# Designing a nanobody against a fumarylacetoacetate hydrolase family protein

The target was a fumarylacetoacetate hydrolase family protein from Bacteroidota.

Target sequence: MKIICLGQNYPHGEAAAPPQPVIFLKPDSCILHGGNPFFLPEFSQRITLEAELAVRICRLGKYIDPRFAHKYYDAFTLGIDFTAQDLYDRLAAEGQPVDIAKGFDGAAAIGRWIDKGAFEDPGRICFGLSDGEKDVMRGEAGQMRFSIDQAIGIVSRYYTLKTGDILLTGAPAAALTVKGGERFTGWIDREEVLRLKIK

Starting nanobody, numbered sequentially: EVQLVESGGGLVQAGESLRLSCAASGSNTEFEVMGWYRQPPGKQREGVAAINLDGVKYYAESVKGRFAISKANAKNTVYLQMNSLRPEDTAVYYCKVYYFLVSYWGQGTQVTVSS

The two are predicted to dock like this:
């Protein structure tokens, strides 16, 4: 299985964004297994995270028409896109691929899946991350530049979607720098779906 | 659309200095990395210097100690101070900014260093 990720899929006040979302992959080895904390890696001095609506693919397909994309996913949750930001910045400055800065072990946390039937309209799903006192990140799926259905159409031109694949649909909020000892709770609509500890 | 406007290029004698500037417009975004590349005549484009949001600076070995990169607090403007210029620094210099996996490039400014 693979994690297909979208970048620049929300407006952040920019006047110009690319004509399609940025597409990148995280390998399945990124996934933090349930209950495990995120350990700050020794190779980075600055880890950031972004909270994103995650979509579970339930059907094999390629070249999917957006009008039928709804048949290719069955569940939602919150996903966390971790970045080793200092490594990312250095690789970008050197003109090198940044893959290892987003694809290292533990660089994706995936919450518990909620069946899509629990939602009347995917475009109205709200999601976020709380530090226990306040929401530190919030998003609404309706603000996506490219909807889930449109995104499936776009990514399936390049990748065959397979059952169990995960789509991370982009981050509405600026990345948050994290430090050891922090705890977060992730939610979609009224459901807690993720608990995350930074160690 | 992000537009990058370079200025400060020109013709100088070896040993002299130039200061390049690049202003990014069309976005309120804090670019993750801003910097300079150059393309010498007949060669591939190569990195020169870059600076990230935290002010961490990156330099090619060939320019360390001679070139200095900086940012203006007024945002989205990056400078390259080029001292002790050599004929081999002759190139078109390109501003580059990097935001969330995408590079944006300026049109370039010519720097020519004569013997």
């Amino acid at each position: 299985m693979k994690i297909i990720c979208l970048g620049q899929n929300y407006p952040h006040g920019e006047a110009a964004a690319p004509p399609q979302p940025v597409i990148f992959l995280k390998p399945d080895s990124c996934i933090l297994h349930g209950g495990n904390p995120f350990f700050l890696p020794e190779f980075s001095q600055r880890i950031t995270l972004e909270a994103e609506l995650a979509v579970r693919i339930c059907r094999l397909g390629k070249y999917i028409d957006p009008r039928f994309a709804h048949k290719y996913y069955d569940a939602f949750t919150l996903g966390i896109d971790f970045t080793a930001q200092d490594l990312y910045d250095r690789l970008a400055a050197e003109g090198q691929p940044v893959d290892i800065a987003k694809g290292f072990d533990g660089a994706a946390a995936i919450g518990r899946w909620i069946d899509k039937g629990a939602f009347e309209d995917p475009g109205r799903i709200c999601f976020g991350l709380s530090d226990g006192e306040k929401d530190v990140m919030r998003g609404e799926a309706g603000q996506m530049r490219f909807s889930i259905d449109q995104a499936i159409g776009i990514v399936s031109r390049y990748y065959t979607l397979k059952t169990g694949d995960i789509l991370l649909t982009g981050a509405p909020a600026a990345a948050l720098t994290v430090k050891g000892g922090e705890r977060f709770t992730g939610w979609i609509d009224r459901e807690e779906v993720l608990r995350l500890k930074i160690k | 659309e992000v537009q990058l406007v370079e200025s400060g290029g020109g013709l100088v004698q070896a040993g002299e200095s130039l200061r390049l500037s690049c202003a990014a417009s069309g976005s309120n975004t804090e670019f993750e990395v801003m910097g300079w590349y150059r393309q010498p005549p007949g060669k591939q484009r190569e990195g020169v210097a870059a600076i990230n949001l935290d002010g961490v600076k990156y330099y090619a070995e060939s320019v360390k100690g001679r070139f200095a990169i900086s940012k203006a607090n007024a945002k989205n403007t990056v400078y390259l101070q080029m001292n002790s210029l050599r004929p081999e620094d002759t190139a078109v210099y390109y501003c580059k900014v990097y935001y969330f996996l995408v590079s944006y490039w300026g049109q370039g400014t010519q720097v020519t260093v004569s013997s």

All structures and effects on binding came from computational prediction, not from measurement.

## CDR2 and the target's charged residues

The first trial made N52S/S103E in the binder. N52, in CDR2, packed against and hydrogen-bonded to target D89, while S103, in CDR3, had no lasting contact. The predicted change in binding was a decrease. S52 still touched D89 but lost the hydrogen bond, and binder D54 now lay near that like charge. Either could explain the decline, though a contribution from E103 was not excluded.

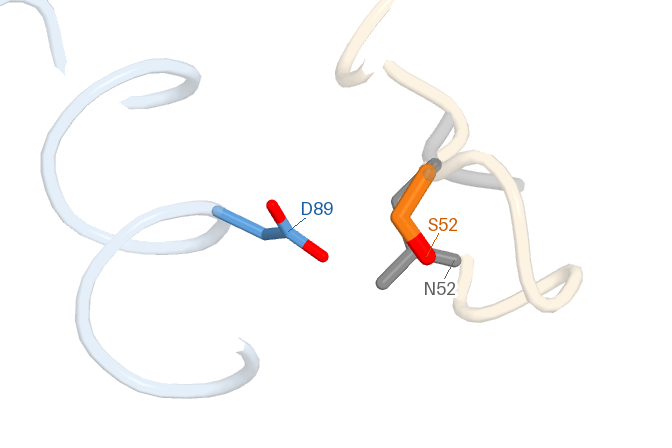
N52S beside target D89, with the old side chain gray, the new one orange and target residues blue. Dashes in these pictures mark polar contacts in a single prediction; the text counts only contacts that most of the models share.

L53E/D54V altered neighboring CDR2 residues. L53 had no stable contact, and D54 formed a salt bridge with target R46. The predicted effect on binding was favorable, and this became the working design. E53 took over the salt bridge, despite lying near target D89, while V54 packed on R46. The pair probably helped by engaging both the charge and the hydrocarbon stem of the arginine.

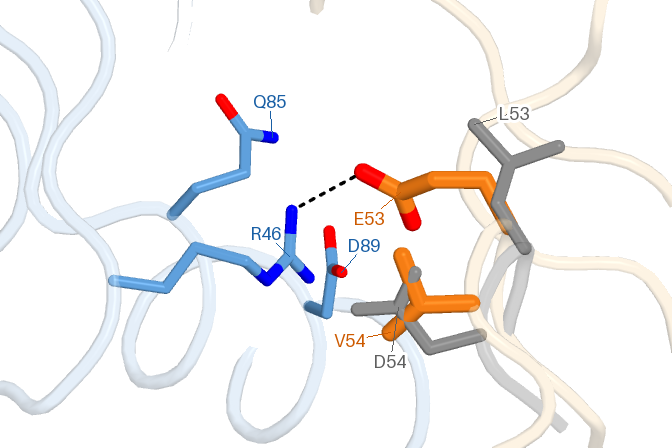
L53E/D54V with target R46, Q85 and D89.

## CDR3 and the target's strands

In N28D/L101M, the original CDR1 asparagine only grazed target H12 and G13. The CDR3 leucine packed on target V22, F24 and Y88, with a backbone hydrogen bond to Y88. The predicted outcome was a gain of affinity, and both mutations were kept. M101 held the hydrogen bond and the V22 and F24 contacts, but exchanged packing on Y88 for target V98 and K102. Its longer, flexible chain may have fitted better, while D28 merely brushed G13.

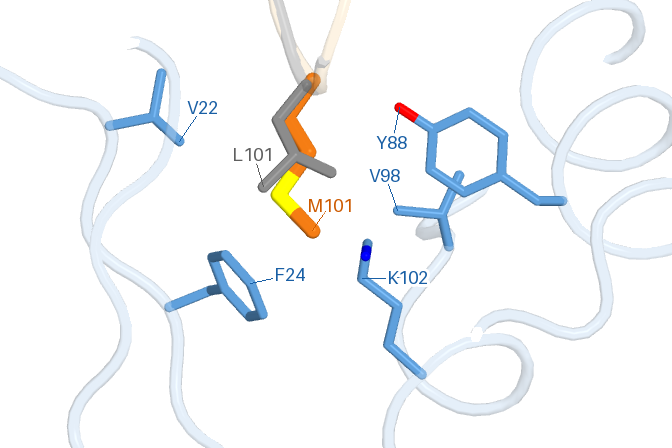
L101M among target V22, F24, Y88, V98 and K102.

Next came T29V/F100Y. Binder T29 scarcely reached target A15, whereas F100 packed on target G7, Q8, F24 and K102 and hydrogen-bonded to Q8 through its backbone. With these mutations, the nanobody was expected to bind better, and both joined the working design. V29 packed on target H12. Y100 lost the backbone bond but retained the packing and added hydrogen bonds to target E50 and D81, suggesting that its hydroxyl suited these strand carboxylates.

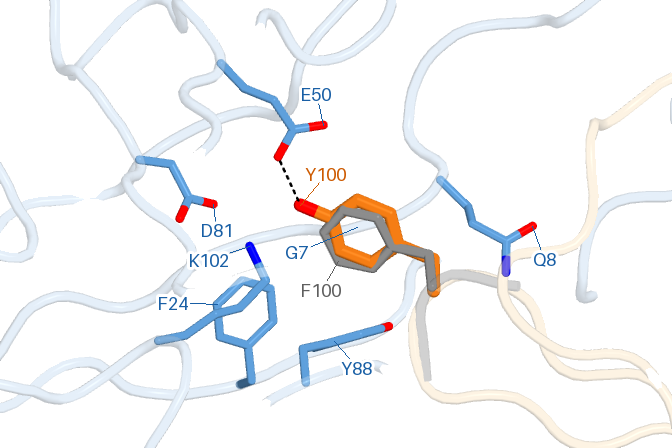
F100Y with target G7, Q8, F24, E50, D81, Y88 and K102.

V54D/Y100D replaced the valine on target R46 and the tyrosine bonded to target E50 and D81. Predicted binding decreased sharply. D54 regained its salt bridge, but D100 reached only target G7 and Q8. Removing the ring and bringing a negative charge toward an acidic site was the likely cost.

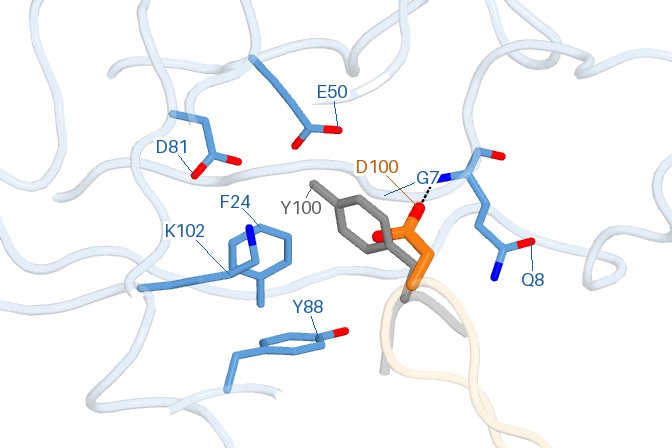
Y100D with target G7, Q8, F24, E50, D81, Y88 and K102.

## The helix face and the loop around target Q8

S27N/Y58V changed a CDR1 serine that grazed target A15 and a CDR2 tyrosine that packed on helical target residues R90 and A93. The computed effect was unfavorable. N27 only brushed target H12, and V58 lost steady contact, probably being too short to reach the helix. A new backbone hydrogen bond between binder G26 and target A15 did not compensate.

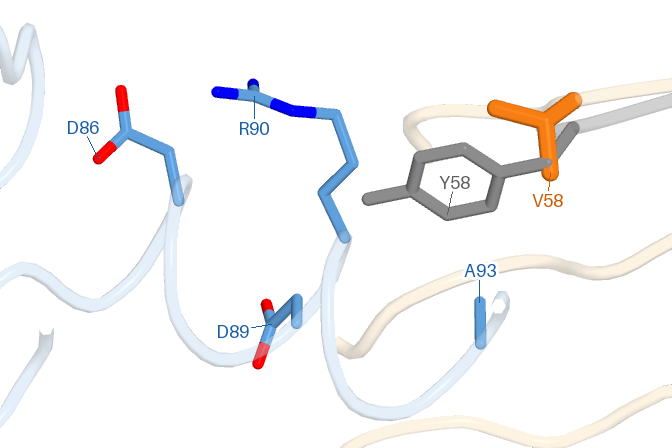
Y58V opposite target D86, D89, R90 and A93.

Y99R/Y100R substituted adjacent CDR3 tyrosines. Y99 packed on target Q8 and bonded to it through the backbone, while Y100 spanned target F24, E50 and D81. The prediction was a large loss of affinity. R99 made only glancing contacts. R100 held Q8 and formed a salt bridge with E50, but lost F24 and D81, so complementary charge apparently could not replace the two rings.

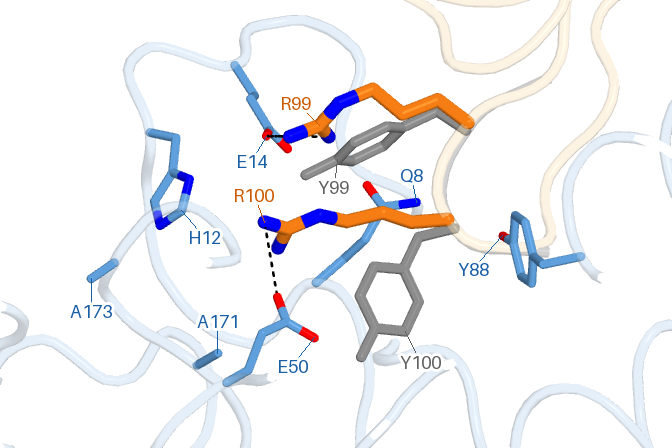
Y99R/Y100R with target Q8, H12, E14, E50, Y88, A171 and A173.

Y58W/Y104P changed the tyrosine on target R90 and A93 and a CDR3 tyrosine lightly touching target Q8, A16 and P18. This variant was expected to bind far worse, and it could not be placed reliably on the target. Tryptophan may have crowded the helix, or proline may have distorted the base of CDR3.

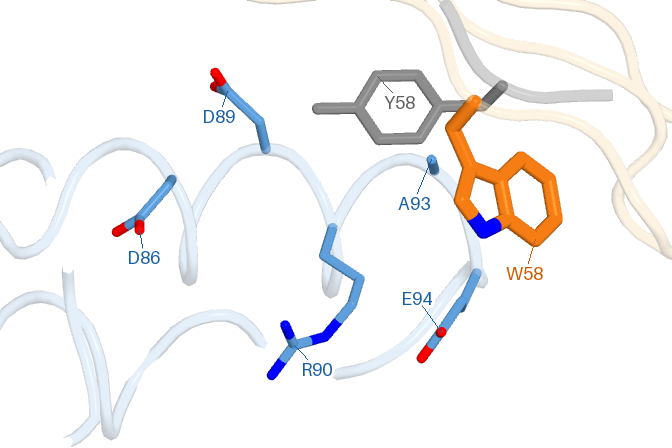
Y58W with target D86, D89, R90, A93 and E94.

V54L/Y99G altered the binder residues packed on target R46 and Q8, respectively. Modelled binding fell steeply, and no dependable binding orientation emerged. Glycine removed a ring and may have loosened CDR3, but the bulkier leucine could also have contributed.

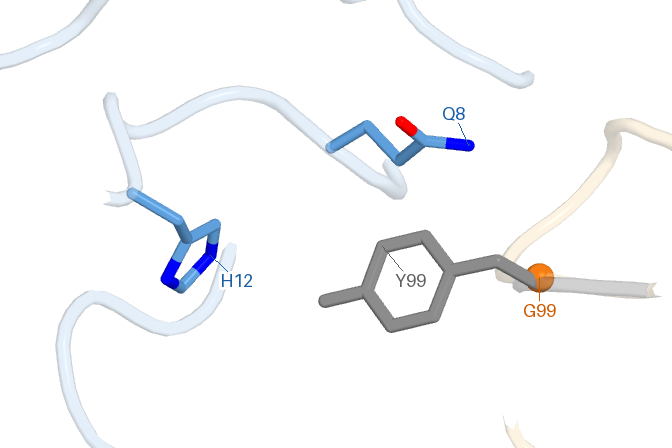
Y99G near target Q8 and H12, with the variant laid onto the earlier design's pose.

V54A/Y100F trimmed the valine on target R46 and removed the hydroxyl facing target E50 and D81. The pair was predicted to be unfavorable. A54 hardly reached R46. F100 kept most of the packing and recovered the backbone bond to target Q8, but lost both carboxylate partners. This supported a role for the hydroxyl without separating it from the loss at position 54.

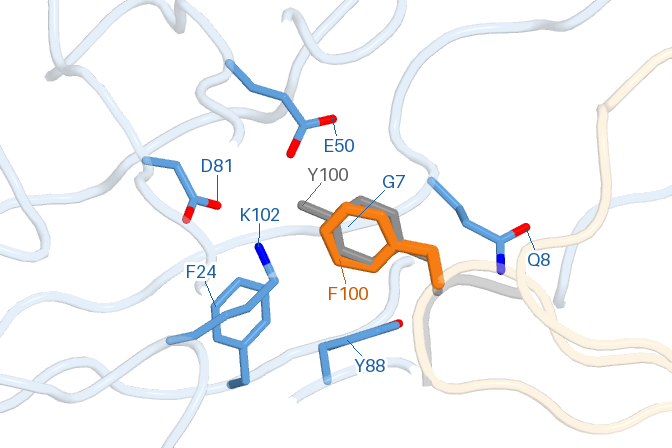
Y100F with target G7, Q8, F24, E50, D81, Y88 and K102.

In E32Q/Y99W, the original CDR1 glutamate packed on and hydrogen-bonded to target Y88, and the tyrosine held target Q8. The predicted outcome was a loss of affinity. Both replacements preserved those interactions, W99 also reached target H12, and binder G26 and Y100 gained backbone hydrogen bonds. The contacts did not explain the result.

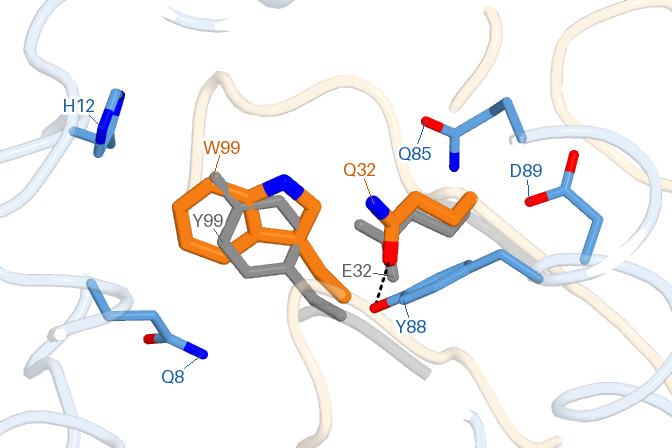
E32Q/Y99W with target Q8, H12, Q85, Y88 and D89.

## Around target Y88, D89 and R46

E53R/Y98D reversed the charge paired with target R46 and replaced a CDR3 ring packed on target Y88 and A92. The nanobody was expected to bind much worse, and its position became uncertain. Repulsion between R53 and R46 was one possible cause, and loss of aromatic packing on the helix was another.

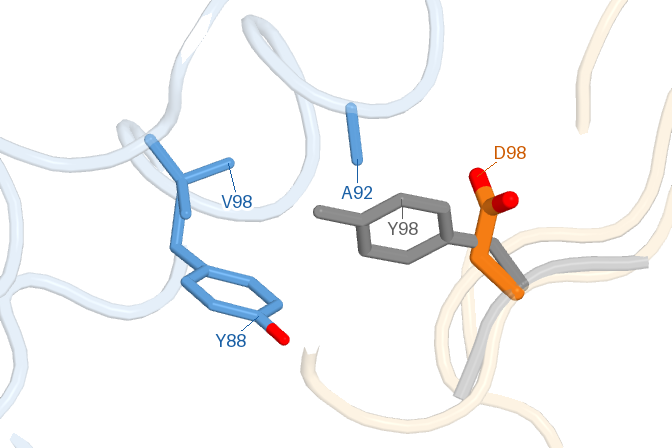
Y98D near target Y88, A92 and V98, with the variant laid onto the earlier design's pose.

V33R/Y104Q changed a CDR1 valine resting on target D89 and A93 and the tyrosine skimming target Q8, A16 and P18. Predicted binding dropped greatly, with no trustworthy model of the complex. Arginine may have been too large to lie against the helix. However, both variants at position 104 fared badly, so that tyrosine might have supported CDR3 despite its faint contacts.

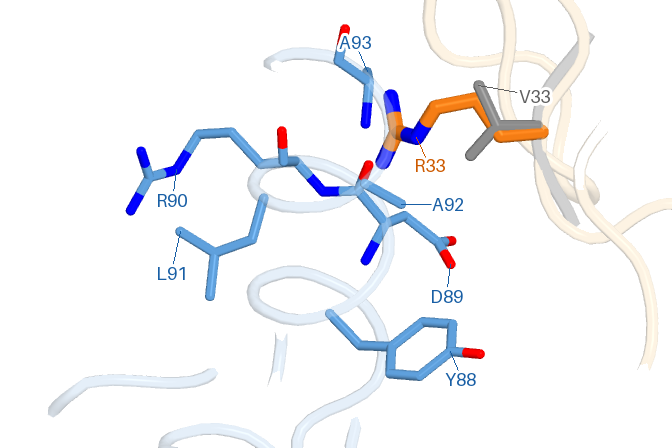
V33R near target Y88, D89, R90, L91, A92 and A93, with the variant laid onto the earlier design's pose.

Y98L/Y99R replaced the binder rings on target Y88 and A92 and on target Q8. The computed effect was strongly unfavorable, and the binding orientation was again unresolved. Lost aromatic packing was a reasonable explanation, although neither mutation was tested alone.

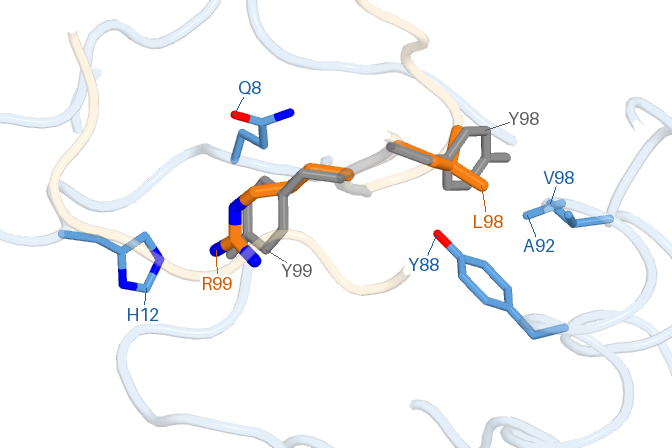
Y98L/Y99R near target Q8, H12, Y88, A92 and V98, with the variant laid onto the earlier design's pose.

E53L/Y100D changed the glutamate paired with target R46 and the tyrosine bonded to target E50 and D81. A loss of affinity was predicted. L53 made no lasting contact, and D100 again reached only target G7 and Q8. New packing by binder A50 on target A93 and binder M101 on target Y88 apparently did not offset these losses.

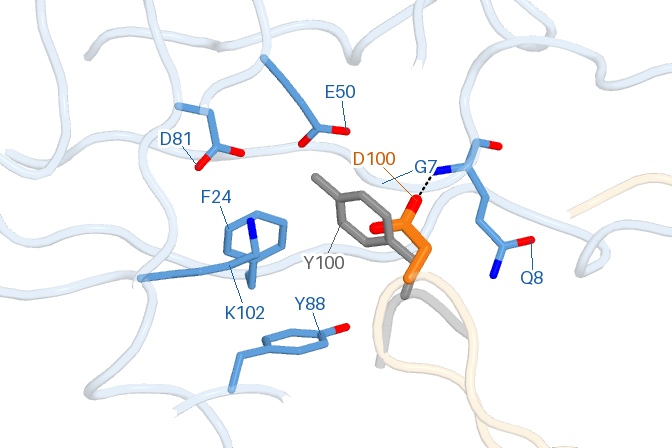
Y100D with target G7, Q8, F24, E50, D81, Y88 and K102.

## The whole interface

The best design carried N28D/T29V/L53E/D54V/F100Y/L101M. It was predicted to bind far better than the starting nanobody, with a confidently modelled interface.

Final sequence: EVQLVESGGGLVQAGESLRLSCAASGSDVEFEVMGWYRQPPGKQREGVAAINEVGVKYYAESVKGRFAISKANAKNTVYLQMNSLRPEDTAVYYCKVYYYMVSYWGQGTQVTVSS

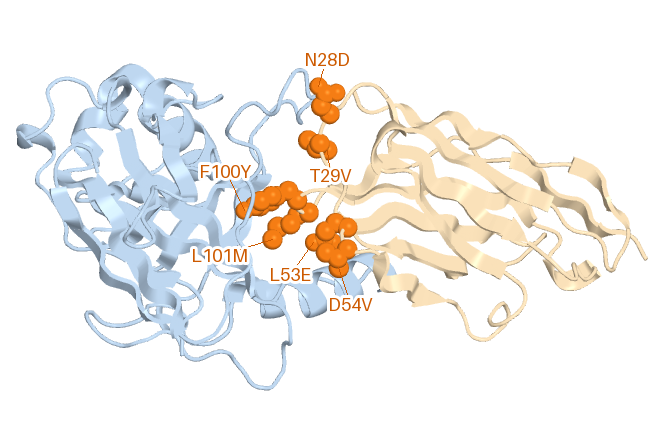
The final complex, with the target pale blue, the binder pale orange and side chains that differ from the start as orange spheres.

Because mutations came in pairs, preferences at single positions remained inferences. The predictions favored tyrosine at binder position 100, with its ring on target F24 and its hydroxyl toward E50 and D81. Beside it, they favored a flexible hydrophobic residue, M101, against target V22, F24, V98 and K102, and a tyrosine, Y99, on target Q8. Target R46 was best served by an acid at binder position 53 and valine at 54.

Along the target helix from Y88 to A93, the predictions favored keeping binder tyrosines Y58 and Y98, the compact V33, and hydrogen bonds from E32 and N52. Binder D28 and V29 met the target loop around H12 and E14. They argued against charged replacements for the CDR3 tyrosines, even where a salt bridge could form, and for caution with positive charge at position 53, bulk at 33 and any change to Y104.